Refining a nanobody against a Flavobacterium DUF6265 protein

The target is a DUF6265 domain-containing protein from Flavobacterium aquatile. The site consists mostly of beta strands, with neighbouring loops, and mixes hydrophobic, polar and charged residues.

Target sequence: MFILFSILQSCKNKSQIEEANWFIGDWENASDEGSFREIWTKKNDSVYSGLSIVVIEQDTVFYENVSLEQKNDSVFYNVSVKGQNKDQAVSFYLTSSDNDKLVFENPNHDYPSKITYSKVSKDSIVAEIFGLKDGKKITESFPMSRKQ

Starting nanobody: QVQLVESGGGSVQAGGSLRLSCAASGRTSSLSAMAWFRQAPGKERENVAVIALRQDNTYYAESVKGRFTISRDNAKNTVYLQMNSLKPEDTAVYYCAAILNPRSYILRADKYNYWGQGTQVTVSS

The two are predicted to dock like this:
Amino acid sequence: MFILFSILQSCKNKSQIEEANWFIGDWENASDEGSFREIWTKKNDSVYSGLSIVVIEQDTVFYENVSLEQKNDSVFYNVSVKGQNKDQAVSFYLTSSDNDKLVFENPNHDYPSKITYSKVSKDSIVAEIFGLKDGKKITESFPMSRKQ
Amino acid sequence: QVQLVESGGGSVQAGGSLRLSCAASGRTSSLSAMAWFRQAPGKERENVAVIALRQDNTYYAESVKGRFTISRDNAKNTVYLQMNSLKPEDTAVYYCAAILNPRSYILRADKYNYWGQGTQVTVSS
């Protein structure tokens, strides 16, 4: 006599953060003078961790810790520095997403006030930042390639 | 926005020292790094030193490493360049600059958002 036991699958609201799965990897924009790198790893089903660094002659001259954190139906892009707790981080919330582009905004932050990540190909992405500089709207683009 | 005012330039004999100051005012909380650049007559503006304002990481151009020290005073929004063992080749106009998002551009002068008017440093033999 078989007792049929239904396995209950845990439903998690992860669809929005999973649209950032293509962030995962080691990304670089390199030149003769140095490199910018972004290193994204999946920490768990609700948190992806990023590290943005500028390296010149093997020295790290600038860095920021970044995270994507899904809380219920919201995804947050959090920027902080080493040793800084979360209360001091600058947060941007996801306002638009599809398979190839995510848009994060913080209207209370003059520059940047918007950050976008665009997938150009499997191995090519563009980060862009938007905001006001002296009252004038500006955009800056940071193309990156996957480092193998 | 942000205004940057340099001071402390002047003339000194080779082997001497000078300390430059850069006072930042206005909406300084959005700045990510500050730097010193210099431009000698007939040359392109070049990076001298950088300080990451929240991380306190520093960078020095090879030509000044070991002789120059960049530092800051958070309470006064002031960045300093201590220049020791000065050489005639250090003669230039020194500029303070600030950048909002350094990414791969932290050494590129054309990407810095705010600039001081410069201060002359002259090193004689």

Nothing here comes from a binding measurement; every structure and outcome is computed. Residues are numbered sequentially along each chain, not by an antibody scheme. The nanobody engages mainly through its CDR2 and CDR3 loops. Each design makes one change to the current lead, initially the starting nanobody, and is compared with it.

1. Problem: Imagine a binder differing from the current lead only by L107P. How does its predicted affinity compare? Solution: It is far lower. Leu107 in CDR3 rests against target Ile56, and the proline design has no reliable bound structure. Proline may both shrink that hydrophobic contact and distort the loop.

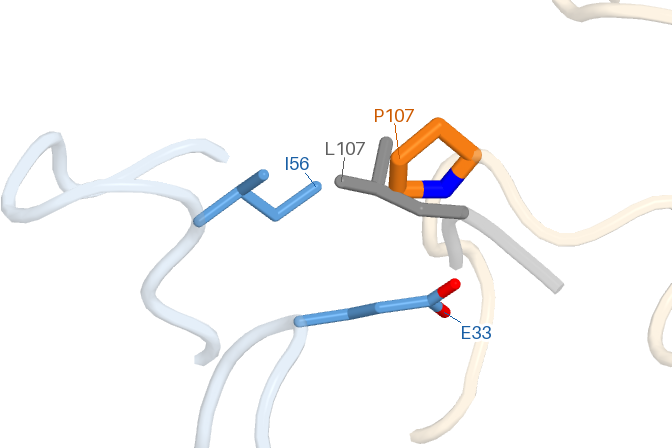
L107P is shown with the old side chain in gray, the new one in orange, and target Glu33 and Ile56 in blue. Only one of the repeated predictions is pictured each time, with dashes for its possible hydrogen bonds; some don't hold up in repeat predictions, and the text doesn't count them.

2. Problem: Could N101K boost binding? Solution: No, it is predicted to reduce binding. Asn101 in CDR3 lies against target Ile129, whereas lysine only grazes target Ile129 and Glu64. Other binder residues lose contact with target Val81 and Phe36, suggesting that the long side chain fits poorly.

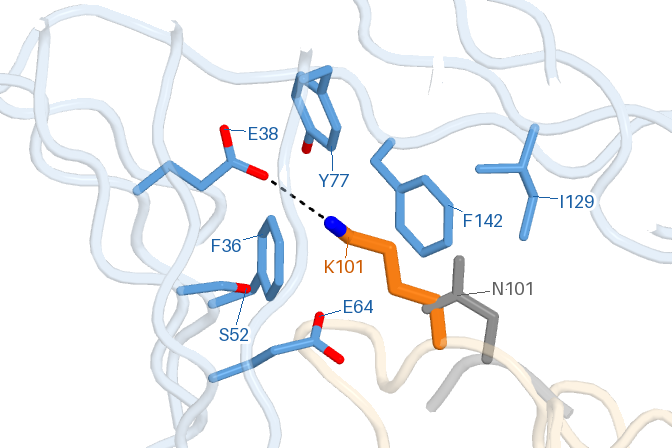
N101K is shown near target Glu64, Ile129 and Phe142.

3. Problem: Is R54V likely to reinforce the interaction? Solution: No, the modelled interaction is severely undermined. Arg54 in CDR2 contacts target Val81, but with valine the nanobody cannot be placed with confidence. A short, branched side chain may lack the necessary reach or charge.

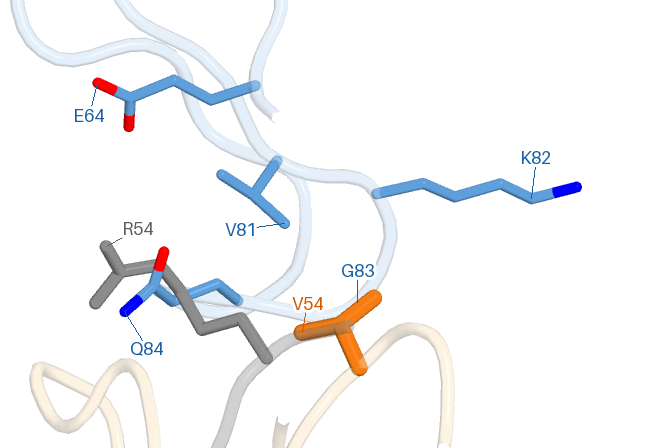
R54V is shown near target Glu64, Val81 and Lys82.

4. Problem: Suppose the only change is I106R. What happens to affinity? Solution: Predicted affinity falls. Ile106 in CDR3 sits against target Val54, Val61 and Phe62, and arginine leaves the binding arrangement uncertain. Burying a charge against this hydrophobic patch is probably costly.

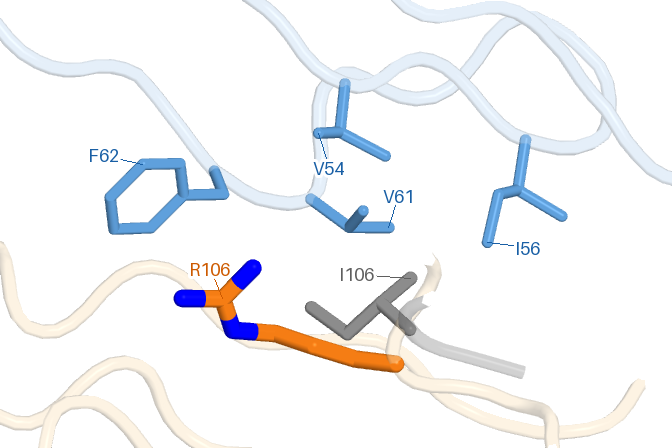
I106R is shown with target Val54, Ile56, Val61 and Phe62.

5. Problem: Could R103S strengthen binding? Solution: Yes, predicted binding improves, and this design becomes the current lead. Arg103 in CDR3 contacts target Phe36 and Phe142, with a salt bridge to Glu38 and a hydrogen bond to Ser52. Serine keeps only Phe142, but binder Asn57 gains packing with target Thr60, and binder Tyr59 a hydrogen bond to target Glu57. Removing bulk may let CDR2 settle more favorably.

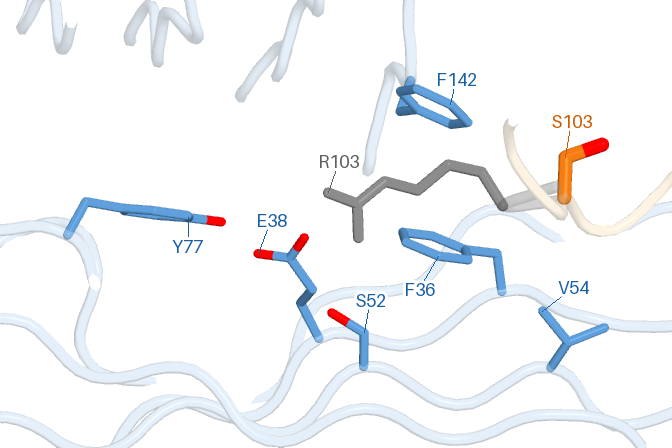
R103S is shown with target Phe36, Glu38, Ser52 and Phe142.

6. Problem: Picture the current lead with L100W. How does affinity compare? Solution: It is predicted to be comparable, so leucine stays. This CDR3 position trades target Tyr111 for Lys133 and Ile138. The larger ring's new contacts may simply offset the lost one.

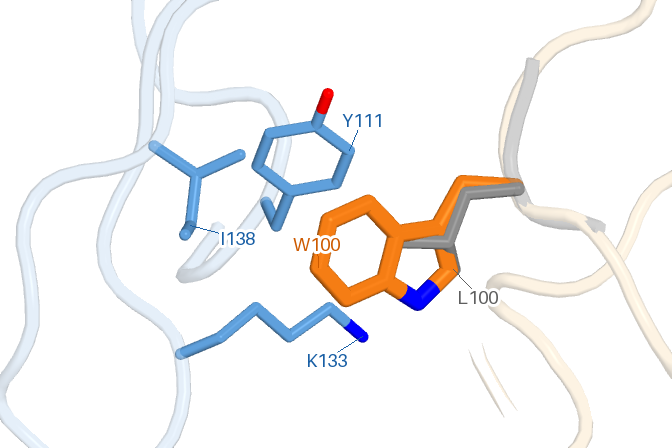
L100W is shown with target Tyr111, Lys133 and Ile138.

7. Problem: Could R54P boost binding? Solution: No, predicted binding drops sharply. In the current lead, Arg54 touches target Val81 and forms a salt bridge with target Glu64. Proline, like valine, yields no dependable model of the complex, suggesting that arginine's length and positive charge matter.

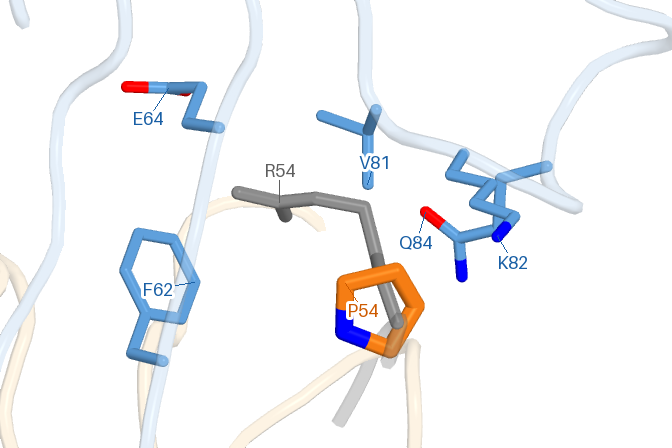
R54P is shown near target Phe62, Glu64 and Val81.

8. Problem: Is L107G likely to reinforce the interaction? Solution: No, it is predicted to undermine it greatly. Leu107 covers target Ile56, while glycine makes no consistent contact. New contacts elsewhere, with target Gly34 and Lys133, apparently cannot replace the missing hydrophobic side chain.

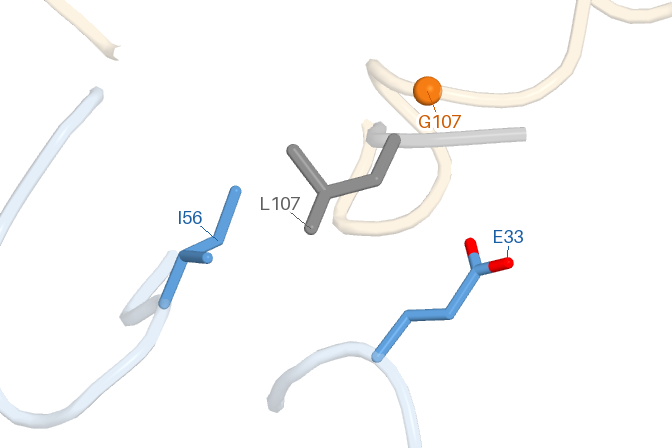
L107G is shown near target Glu33 and Ile56.

9. Problem: Imagine P102Y as the sole difference. How does affinity compare? Solution: Computed affinity is much lower. Pro102 in CDR3 nestles against target Val54 and Phe62; tyrosine keeps Phe62 but exchanges Val54 for Glu64. Binder Asn101 also loses its hydrogen bond to target Tyr111. The compact, rigid proline may hold this loop in shape.

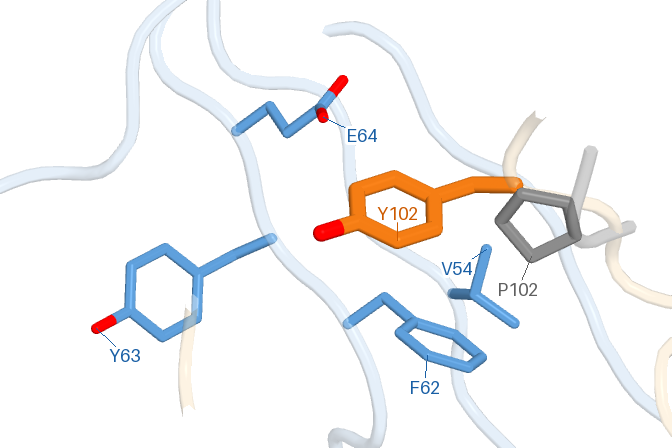
P102Y is shown with target Val54, Phe62 and Glu64.

10. Problem: Could N101S strengthen binding? Solution: Yes, modelled binding improves, and the change joins R103S in the current lead. Asn101 hydrogen-bonds to target Tyr111 and Glu140, whereas serine only brushes those residues and Ile129. These contacts do not explain the gain, though a preference for small side chains would also fit the lysine result.

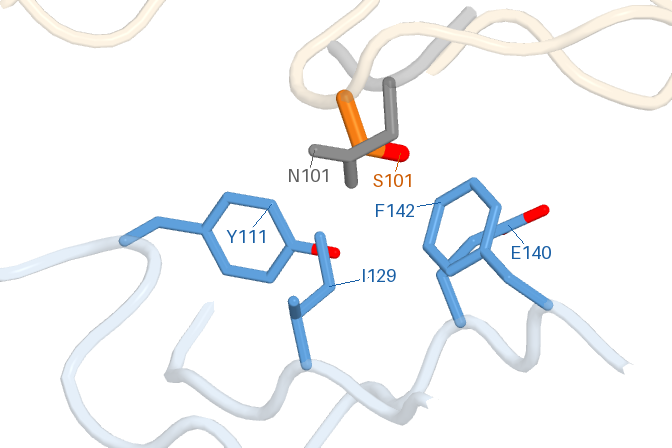
N101S is shown with target Tyr111, Ile129 and Glu140.

11. Problem: Is S104Q likely to reinforce the interaction? Solution: Yes, the predicted interaction is much stronger, making this the current lead. Ser104 in CDR3 lies against target Gly34 and Ser35. Glutamine keeps both, reaches target Phe36 and hydrogen-bonds to target Asn29. Among shifts elsewhere, binder Ser30 gains a hydrogen bond to the backbone of target Tyr111. The longer polar side chain probably uses surface that serine cannot reach.

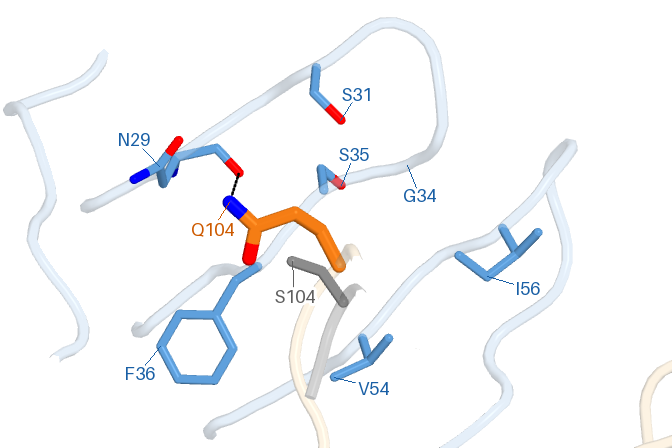
S104Q is shown with target Asn29, Gly34, Ser35 and Phe36.

12. Problem: Suppose the current lead carries L107D. What happens to affinity? Solution: Predicted affinity falls steeply. Aspartate gives up leucine's contact with target Ile56 and only skims target Glu33, another acid. All three replacements tried here remove leucine's hydrophobic bulk, the likeliest shared cause.

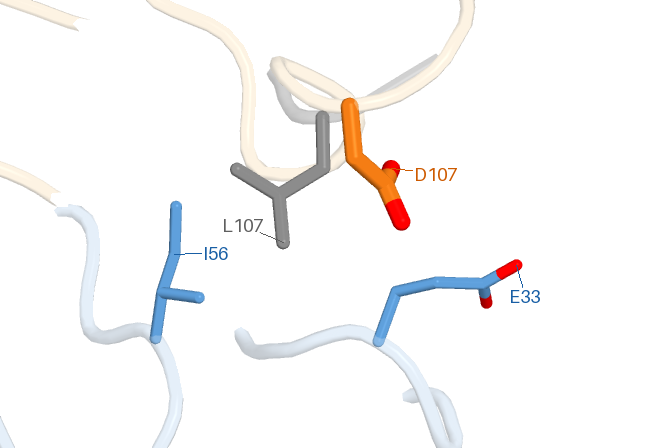
L107D is shown near target Glu33 and Ile56.

13. Problem: Could Y59D boost binding? Solution: No, binding is expected to be far weaker. Tyr59 in CDR2 spans target Ile56, Glu57 and Val61 and hydrogen-bonds to Glu57. Aspartate retains only the Ile56 packing and brings negative charge near the target's Glu57 and Asp59. Repulsion probably compounds the loss of the ring.

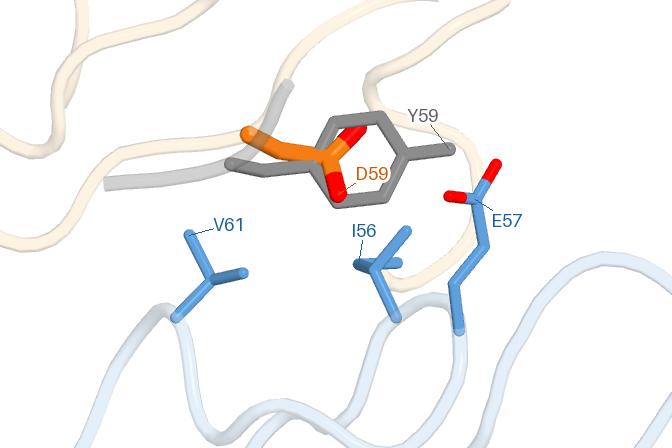
Y59D is shown with target Ile56, Glu57 and Val61.

14. Problem: Is N57H likely to reinforce the interaction? Solution: No, its predicted strength stays about level, and asparagine is retained. At this CDR2 position, both residues hydrogen-bond to the backbone of target Thr60 and touch target Tyr63, while other packing moves from target Val61 to Thr60. The preserved bond may explain the tolerance, even as binder Gln55 rearranges its contacts.

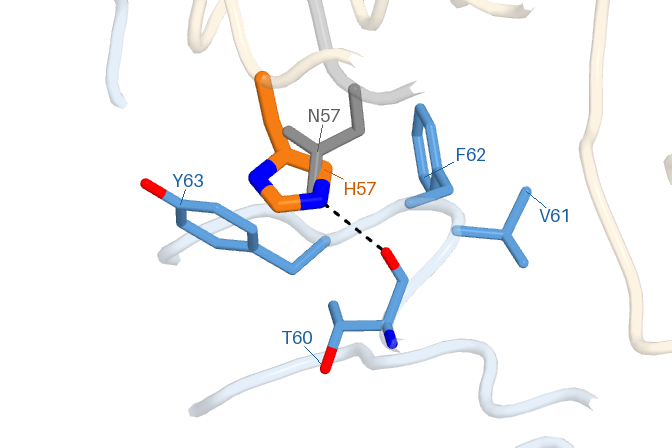
N57H is shown with target Thr60, Val61 and Tyr63.

15. Problem: Picture a version differing only by V50L. How does affinity compare? Solution: Computed affinity is roughly unchanged, so valine stays. Val50 in CDR2 rests on target Val61, which leucine scarcely contacts. That packing seems to contribute little.

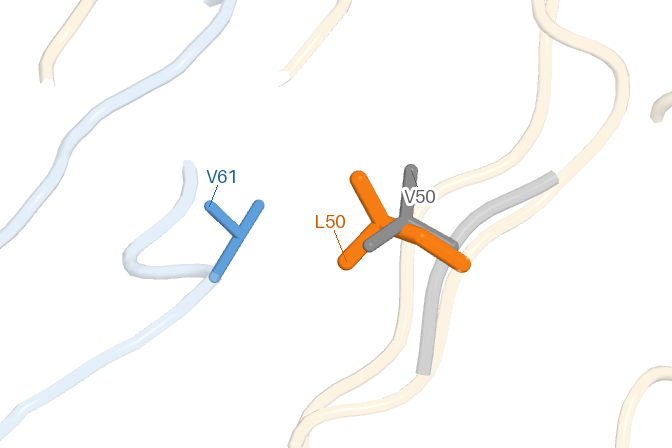
V50L is shown near target Val61.

16. Problem: Could S30T strengthen binding? Solution: No, predicted binding stays about level, and serine remains. Ser30 in CDR1 contacts target Tyr111 and hydrogen-bonds to its backbone; threonine makes only glancing contact. A new salt bridge between binder Lys65 and target Glu57 may compensate.

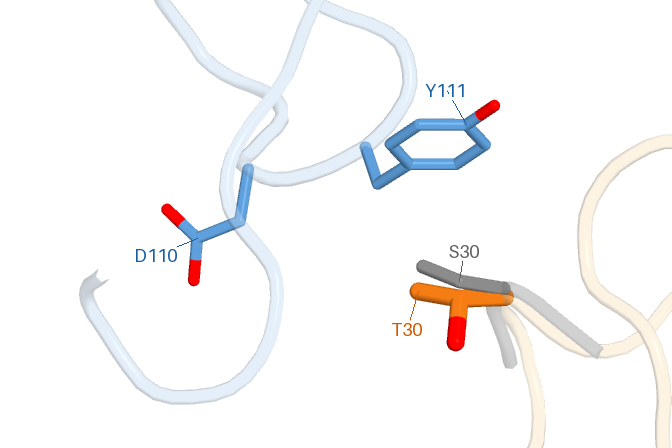
S30T is shown near target Asp110 and Tyr111.

17. Problem: Is V50M likely to reinforce the interaction? Solution: No, its modelled strength is much the same, and the change is not kept. Methionine preserves valine's contact with target Val61, again suggesting a tolerant position. Binder Leu107 loses its packing with target Ile56 at no evident cost, so that contact alone may not explain leucine's importance.

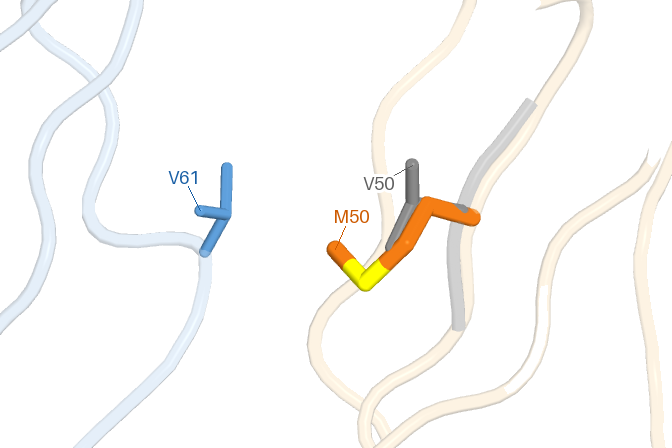
V50M is shown near target Val61.

18. Problem: Imagine the current lead with N57F. How does affinity compare? Solution: Predicted affinity is lower. Phenylalanine touches target Asp59 and Val61 but loses asparagine's contact with Tyr63 and its hydrogen bond to the Thr60 backbone. Binder Tyr59 also disengages from target Ile56 and Glu57. Since histidine keeps the Thr60 bond and is tolerated, hydrogen bonding probably matters here.

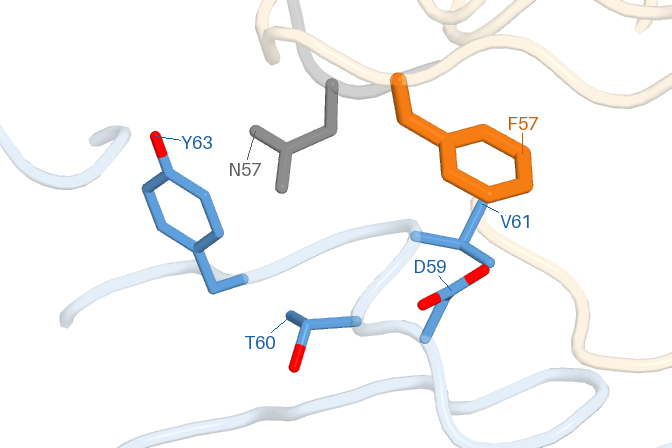
N57F is shown with target Asp59, Thr60, Val61 and Tyr63.

The best design overall carries R103S, N101S and S104Q. It is predicted to bind far better than the starting nanobody, and its interface is modelled with confidence.

Final nanobody: QVQLVESGGGSVQAGGSLRLSCAASGRTSSLSAMAWFRQAPGKERENVAVIALRQDNTYYAESVKGRFTISRDNAKNTVYLQMNSLKPEDTAVYYCAAILSPSQYILRADKYNYWGQGTQVTVSS

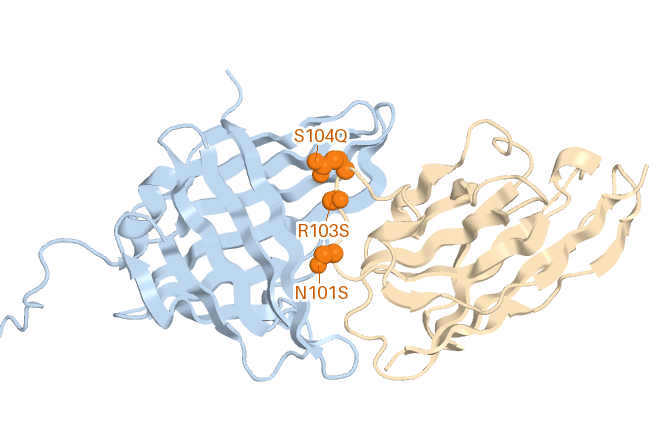
The whole final complex shows the target in pale blue and the binder in pale orange, with side chains that differ from the start as orange spheres.

The predictions favor a binder that covers the target's hydrophobic strand residues Ile56, Val61 and Phe62. Binder Tyr59, Pro102, Ile106 and Leu107 do much of this work, and every replacement tried at those positions lowers predicted binding. Their preferred side chains are a hydrogen-bonding aromatic at 59, compact proline at 102, and branched hydrophobics at 106 and 107.

Elsewhere in CDR3, the predictions favor small polar residues at 101 and 103, beside target Tyr111 and Phe142 respectively, and a longer amide at 104 that reaches target Asn29. In CDR2 they favor arginine at 54, near target Val81 and Glu64, and a side chain at 57 that can hydrogen-bond to the backbone of target Thr60. Binder positions 30, 50 and 100 tolerate the changes tried without predicted gain.

The models argue against long, positively charged side chains at binder positions 101, 103 and 106, bulky tyrosine at 102, phenylalanine at 57, shortening Arg54 or Leu107, and placing acids beside the target's Glu33, Glu57 and Asp59.